Student: How can an antibody grip a site that mixes charged and polar helix side chains with hydrophobic groups and backbone in need of hydrogen-bond partners? The target is a bacterial ABM domain-containing protein.

Target sequence: MTTMFVRHTVSDYKTWRKVYDDFAPVQKAKGVAAEAVYRAVENPNDITVTHEFATIEAAQAFAESAELKNAMQKAGVAKAPTIWFTKKA

Starting antibody Fv: VH: QVQLVQSGAEVKKPGASVKVSCKASGYTFTIYKINWVRQAPGQGLEWMGDISPNGGNAQYDKKFQGRVTMTRDTSISTAYMELSRLRSDDTAVYYCARFSIYKFRGENTSVWGQGTTVTVSS VL: DIQMTQSPSFLSASVGDRVTITCRASQGIFRWLAWYQQKPEKAPKRLIYAADELESGVPSRFSGSGSGTEFTLTISSLQPEDFATYYCQQQFLHPKTFGQGTKLEIK

Predicted starting complex, target first:
Amino acid sequence: MTTMFVRHTVSDYKTWRKVYDDFAPVQKAKGVAAEAVYRAVENPNDITVTHEFATIEAAQAFAESAELKNAMQKAGVAKAPTIWFTKKA
Amino acid sequence: QVQLVQSGAEVKKPGASVKVSCKASGYTFTIYKINWVRQAPGQGLEWMGDISPNGGNAQYDKKFQGRVTMTRDTSISTAYMELSRLRSDDTAVYYCARFSIYKFRGENTSVWGQGTTVTVSS
Amino acid sequence: DIQMTQSPSFLSASVGDRVTITCRASQGIFRWLAWYQQKPEKAPKRLIYAADELESGVPSRFSGSGSGTEFTLTISSLQPEDFATYYCQQQFLHPKTFGQGTKLEIK
Repeated sequence: MTTMFVRHTVSDYKTWRKVYDDFAPVQKAKGVAAEAVYRAVENPNDITVTHEFATIEAAQAFAESAELKNAMQKAGVAKAPTIWFTKKA
Repeated sequence: QVQLVQSGAEVKKPGASVKVSCKASGYTFTIYKINWVRQAPGQGLEWMGDISPNGGNAQYDKKFQGRVTMTRDTSISTAYMELSRLRSDDTAVYYCARFSIYKFRGENTSVWGQGTTVTVSS
Repeated sequence: DIQMTQSPSFLSASVGDRVTITCRASQGIFRWLAWYQQKPEKAPKRLIYAADELESGVPSRFSGSGSGTEFTLTISSLQPEDFATYYCQQQFLHPKTFGQGTKLEIK
């Protein structure tokens, strides 16, 4: 299992969350097995998302997908996201 | 230090094939896609395609579909681009490059190979 | 395919000038645009990604702006080493197309 972490600042959480929730069928179709959303305590518009995949290849394909890039734009992602890949210990 | 080092210059006749190598060092090869970009003399940059090292899946610009094959050997951190049925207008410098819209661990650095000159002449 | 059109194709300016190069996409690409500098006989060097994110080690006189279909690269005070050709590239959809280039000549 590979967990992809995505961190980015959003302009408005409620707007972002609606787009994020509407994106769930696409996430599932792209192989996201589980997800979670975290808001930074000091800045609730600093968002970290986790996406779990069976393989790192699936995670990388999702990260490069036009569907995700489109969703980030619709959701109001303010700056270039930071991503990293992990395996659950 | 992150580097992409390409194979040397090639001179080919029309109808031949060329295979350019791109050896990566200084980073985990399988994390990033490798892009191939060419530049004809006096012309602009032309994106040819990319390859994902983990699965070996490649995507090509339709202009090259059917003539280009992008592969990799993860055991030696090397990507390859092969262009077949060469024509005189394939004369160009061919670059491999790593670039992304994402930061990885606080870093997002574009890295390009030095380029490989391919000359196609009768 | 998304076509990228740069303006102007050629630009001549003096050291110290403020220079602006524009890039227009044939359809919306959001902020997924990069700017490159290329000197003769050298590989391109990325200056900016995601429309306005400055790459590490790039002088602060370079800046980018725009979203959607219209983007600009600005050099706030032109230096002699900025003589080069500049390219934009969209990174939204495959193929990841480049603009045709803008050649900047310094007097």

Tutor: It has to match each kind of surface. All structures and binding effects here are computed, not measured. Numbering is sequential along each chain; antibody residues are marked heavy or light, and the rest are the target's.

Student: What does heavy T28K do?

Tutor: It is predicted to be tolerated. Neither threonine nor lysine at this CDR-H1 position keeps contact with the target. The starting design remains the incumbent, the best so far and the basis of each mutant until bettered.

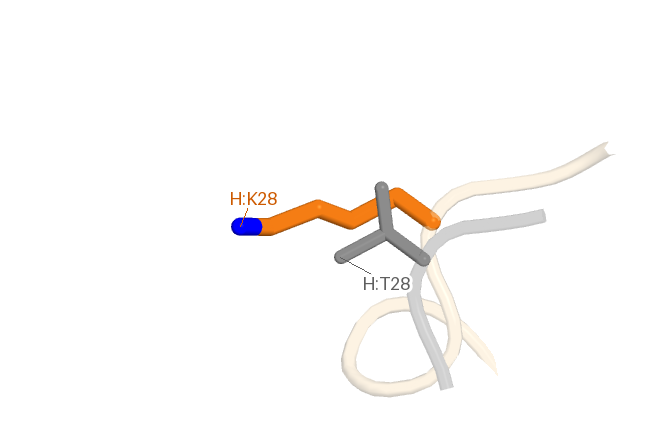
Heavy T28K, with the old side chain gray and the new orange; target residues, blue in close-ups, are too distant to appear. Each close-up shows one of several predicted models, with close polar atoms joined by dashes; the text follows the consensus of the predictions, so the two can differ.

Student: And heavy I101Q, in CDR-H3?

Tutor: This too is predicted to be tolerated, and the incumbent stays. Isoleucine rests against K69, whereas glutamine only grazes A80. New contacts may compensate: heavy F104 meets F85, and heavy R105 makes backbone hydrogen bonds with T82 and I83.

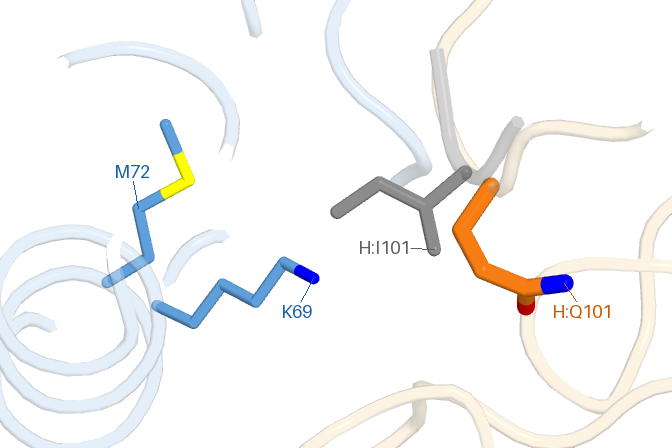
Heavy I101Q with target K69 and M72.

Student: What about heavy G55K with heavy Y102N?

Tutor: The pair is predicted to weaken binding. In the incumbent, heavy G55 makes a backbone hydrogen bond to E57, while heavy Y102 bonds to the A63 backbone and nestles among A63, M72, P81 and I83. The mutant cannot be placed reliably, so losing the ring is only a plausible cause.

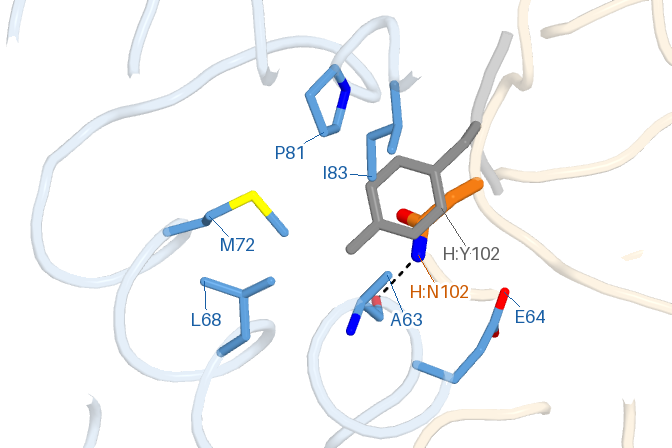
Heavy Y102N with target A63, M72, P81 and I83.

Student: How does light F30R fare?

Tutor: It is predicted to be damaging. This CDR-L1 phenylalanine lies against helix residues N70 and Q73. Arginine still touches Q73 and hydrogen-bonds to N70, but that may not repay the cost of taking a charged group partly out of water.

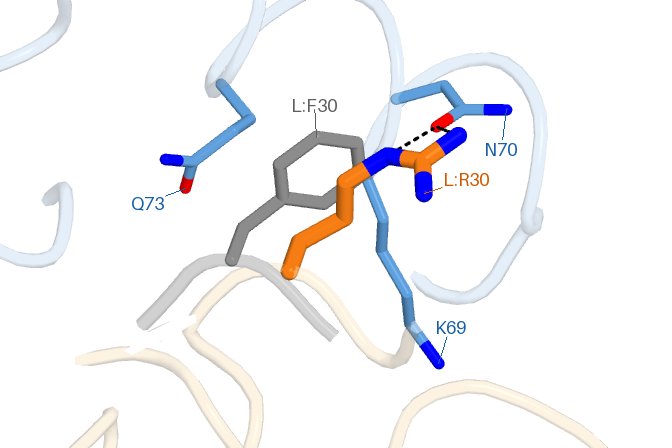
Light F30R with target K69, N70 and Q73.

Student: And heavy G55S?

Tutor: Serine is predicted to be tolerated, without displacing the incumbent. The backbone hydrogen bond from CDR-H2 to E57 survives, so it apparently does not require glycine.

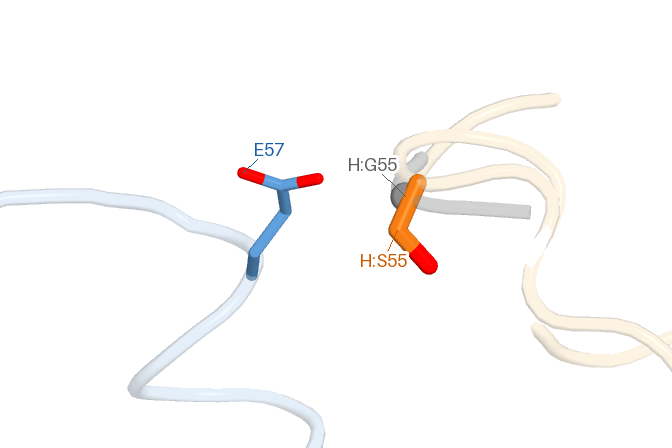
Heavy G55S with target E57.

Student: What happens with light F30M and light R31G together?

Tutor: They are predicted to strengthen binding, and this mutant becomes the incumbent. Methionine gives up N70, keeps Q73 and reaches the hydrophobic M72 and V77, while its backbone hydrogen-bonds with that of A80. Glycine loses arginine's bond to the A78 backbone and merely brushes A78 and A80.

The interface also shifts. Light W32 gains A80, light F92 gains Q73, and light D52 forms a salt bridge with K79; heavy T30 loses Q60, heavy I101 loses K69, and heavy Y102 loses M72. A flexible hydrophobic side chain beside glycine may seat the loop better, but neither change can be credited alone.

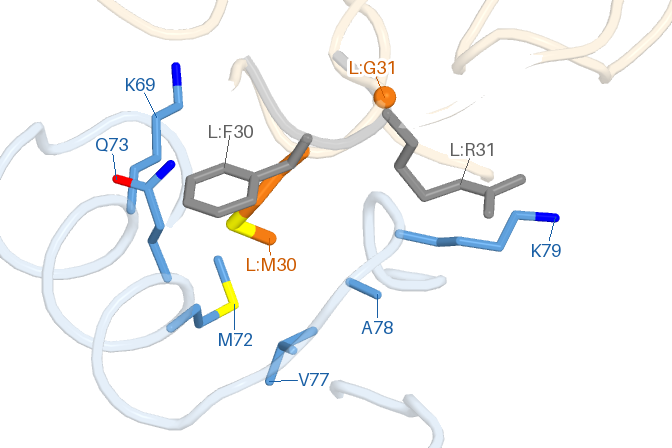
Light F30M and R31G, with the old binder laid onto the new pose, beside target M72, Q73, V77 and A78.

Student: What about the neighbouring change, light W32L?

Tutor: It is predicted to strengthen binding greatly, and it joins the incumbent. Tryptophan contacts K69, A80 and P81; leucine keeps K69 and A80. Heavy Y102 now settles against M72 and P81, and heavy Y32 against Q60, although light M30 leaves Q73 and the light D52 salt bridge disappears. The smaller side chain probably makes room for heavy Y102.

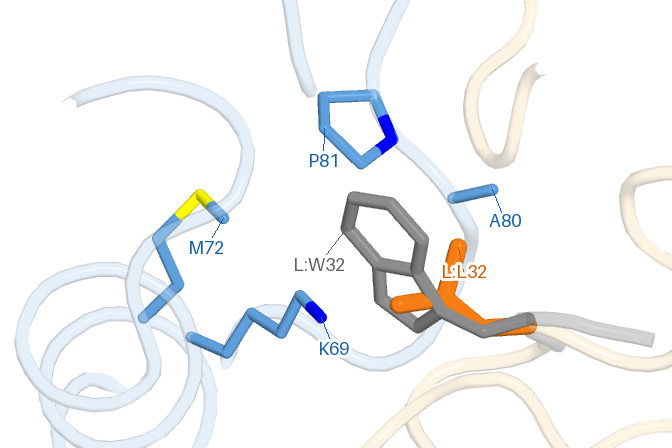
Light W32L with target K69, M72, A80 and P81.

Student: And heavy Y102D combined with heavy R105Y?

Tutor: That mutant is predicted to be damaging. Aspartate loses the tyrosine's contacts and puts negative charge near E64. Heavy Y105 keeps arginine's contact with W84, dropping both T82 and the like-charge approach to R7. Heavy I31 also loses Q60, heavy I101 loses E64, and heavy K103 loses its backbone bond with P81. Aspartate is the likelier culprit, though the changes are not separated.

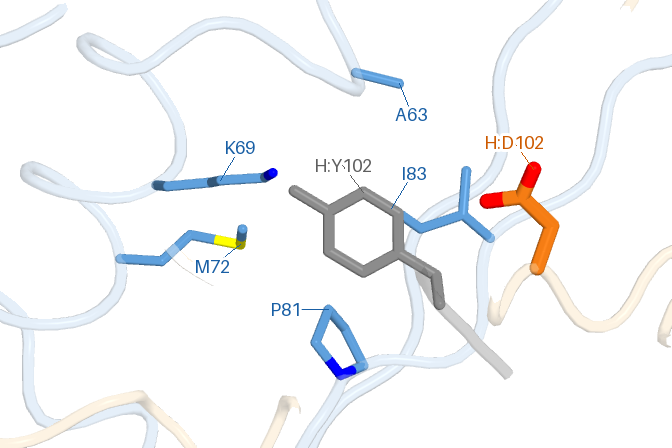
Heavy Y102D with target A63, M72, P81 and I83.

Student: Does heavy Y32H matter?

Tutor: It is predicted to be tolerated, leaving the incumbent in place. Histidine scarcely reaches Q60, where tyrosine rests, and heavy I101 loses E64. Those contacts seem to contribute little.

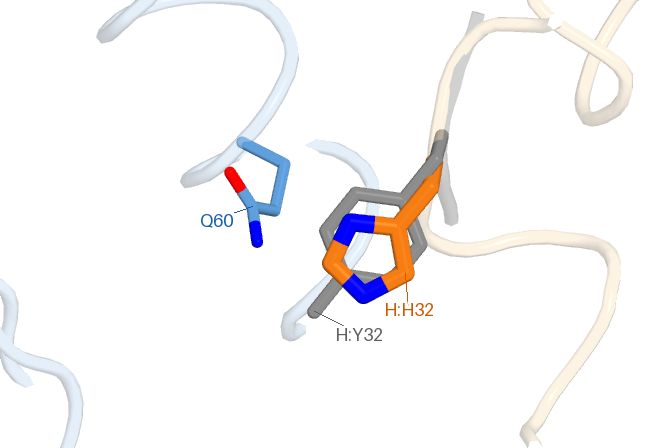
Heavy Y32H with target Q60.

Student: What does light M30G do?

Tutor: It is predicted to weaken binding severely. Contact with M72 and V77 vanishes along with the backbone bond to A80, leaving a faint touch on A78. Glycine has nothing to cover that hydrophobic patch and may loosen the loop.

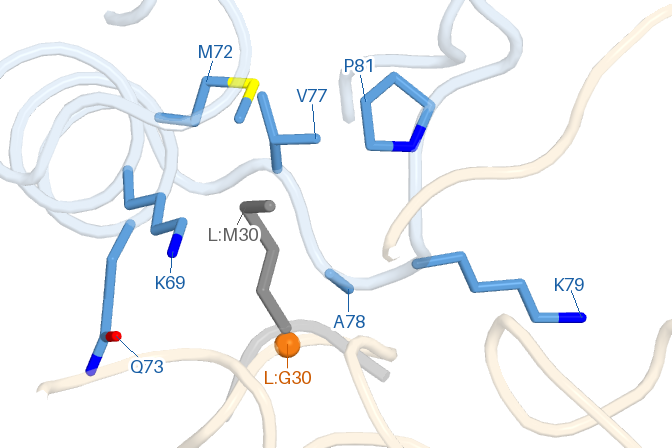
Light M30G with target M72, V77 and A78.

Student: And heavy N54Y?

Tutor: The change is predicted to be tolerated and is not kept. Both asparagine and tyrosine lean on E57 from CDR-H2, and the larger ring finds no further partner.

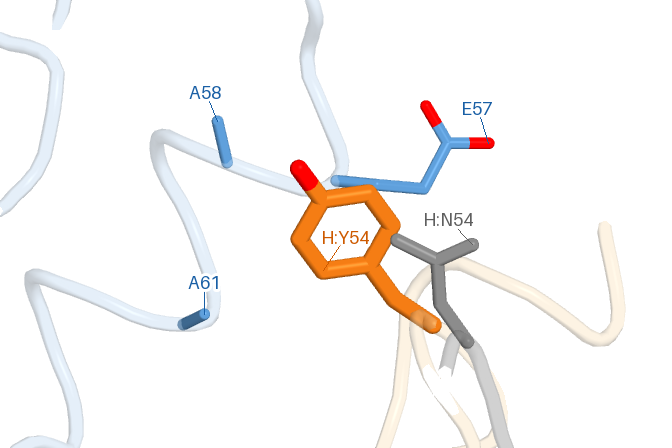
Heavy N54Y with target E57, A58 and A61.

Student: How about heavy Y102R?

Tutor: Arginine is predicted to weaken binding. It lies against F85, abandoning the tyrosine's pocket and hydrogen bond to A63. Heavy I31 loses Q60, while light D52 regains K79 and light L93 meets A66. Those gains apparently cannot replace a ring in a largely nonpolar pocket.

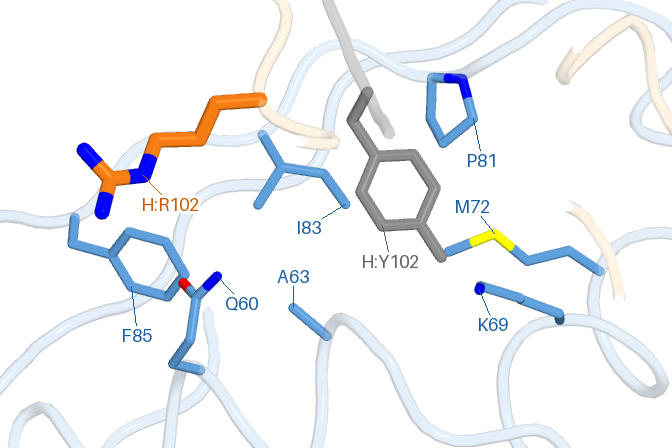
Heavy Y102R with target A63, M72, P81, I83 and F85.

Student: What comes of light M30P?

Tutor: It is predicted to be highly damaging. Proline only skims the target loop from V77 to A80, losing methionine's hold on M72 and V77. It also lacks a backbone NH and restricts loop shape, either of which could explain the lost bond with A80.

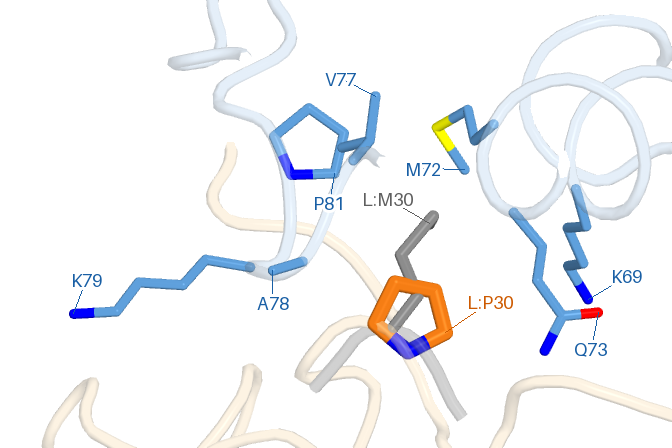
Light M30P with target M72, V77, A78 and K79.

Student: And heavy N54H with light M30V?

Tutor: Together they are predicted to weaken binding. Histidine touches E57 as asparagine does. Valine retains V77 and the backbone bond with A80, but exchanges M72 for Q73. Its shorter reach may be responsible, although histidine's effect is not isolated.

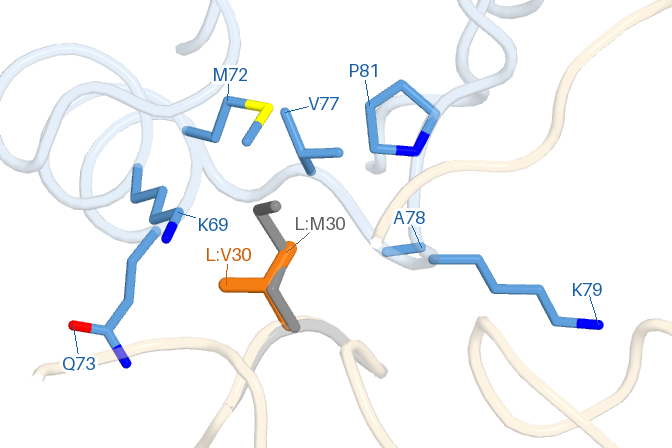
Light M30V with target M72, Q73 and V77.

Student: What does heavy R105P do?

Tutor: It is predicted to be advantageous, giving a new incumbent. Arginine contacts T82 and W84 but sits near the similarly charged R7. Proline keeps only W84. Relief of repulsion is a likely reason, perhaps helped by a stiffer CDR-H3.

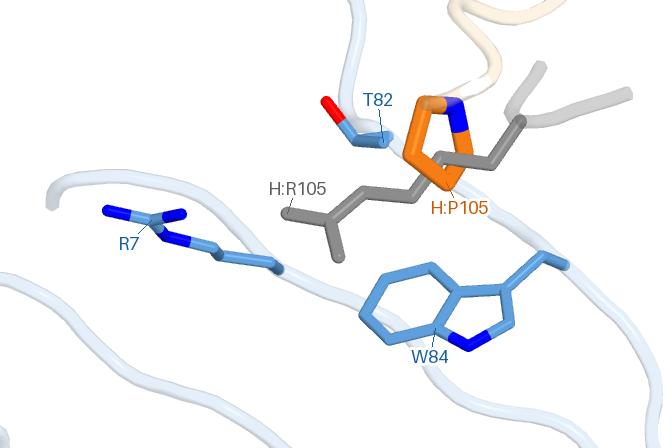
Heavy R105P with target R7, T82 and W84.

Student: Which design is best overall?

Tutor: The one carrying light F30M, light R31G, light W32L and heavy R105P, which together are predicted to strengthen binding greatly over the start, with a confidently modelled interface.

Final sequence: VH: QVQLVQSGAEVKKPGASVKVSCKASGYTFTIYKINWVRQAPGQGLEWMGDISPNGGNAQYDKKFQGRVTMTRDTSISTAYMELSRLRSDDTAVYYCARFSIYKFPGENTSVWGQGTTVTVSS VL: DIQMTQSPSFLSASVGDRVTITCRASQGIMGLLAWYQQKPEKAPKRLIYAADELESGVPSRFSGSGSGTEFTLTISSLQPEDFATYYCQQQFLHPKTFGQGTKLEIK

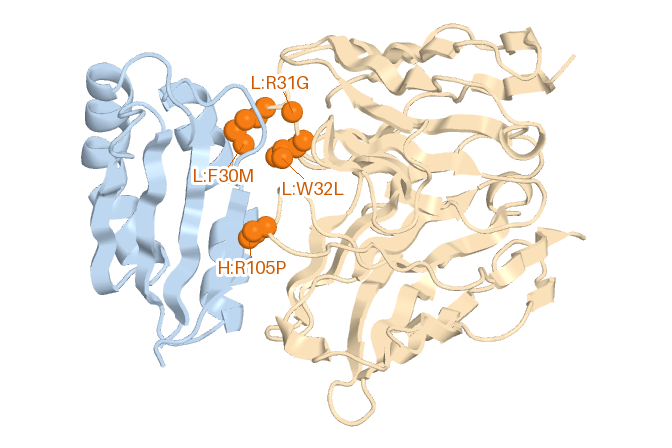
The whole final complex, with the target pale blue, the binder pale orange and side chains that differ from the start as orange spheres.

Student: So what does this target want from a binder?

Tutor: The predictions favor hydrophobic packing around M72, supported by backbone pairing. Heavy 102 suits tyrosine, which fits among A63, M72, P81 and I83 and bonds to the A63 backbone. Light 30 suits methionine, alongside light G31, reaching M72 and V77 while pairing with the A80 backbone. Heavy K103 likewise pairs with the backbones of P81 and I83. Leucine is favored over bulky tryptophan at light 32, and uncharged proline over arginine at heavy 105, against W84.

The predictions disfavor short side chains or proline at light 30, charged replacements for heavy Y102, and probably positive charge near R7. The tolerated changes in CDR-H1 and CDR-H2 suggest some freedom there, but bring no predicted gain.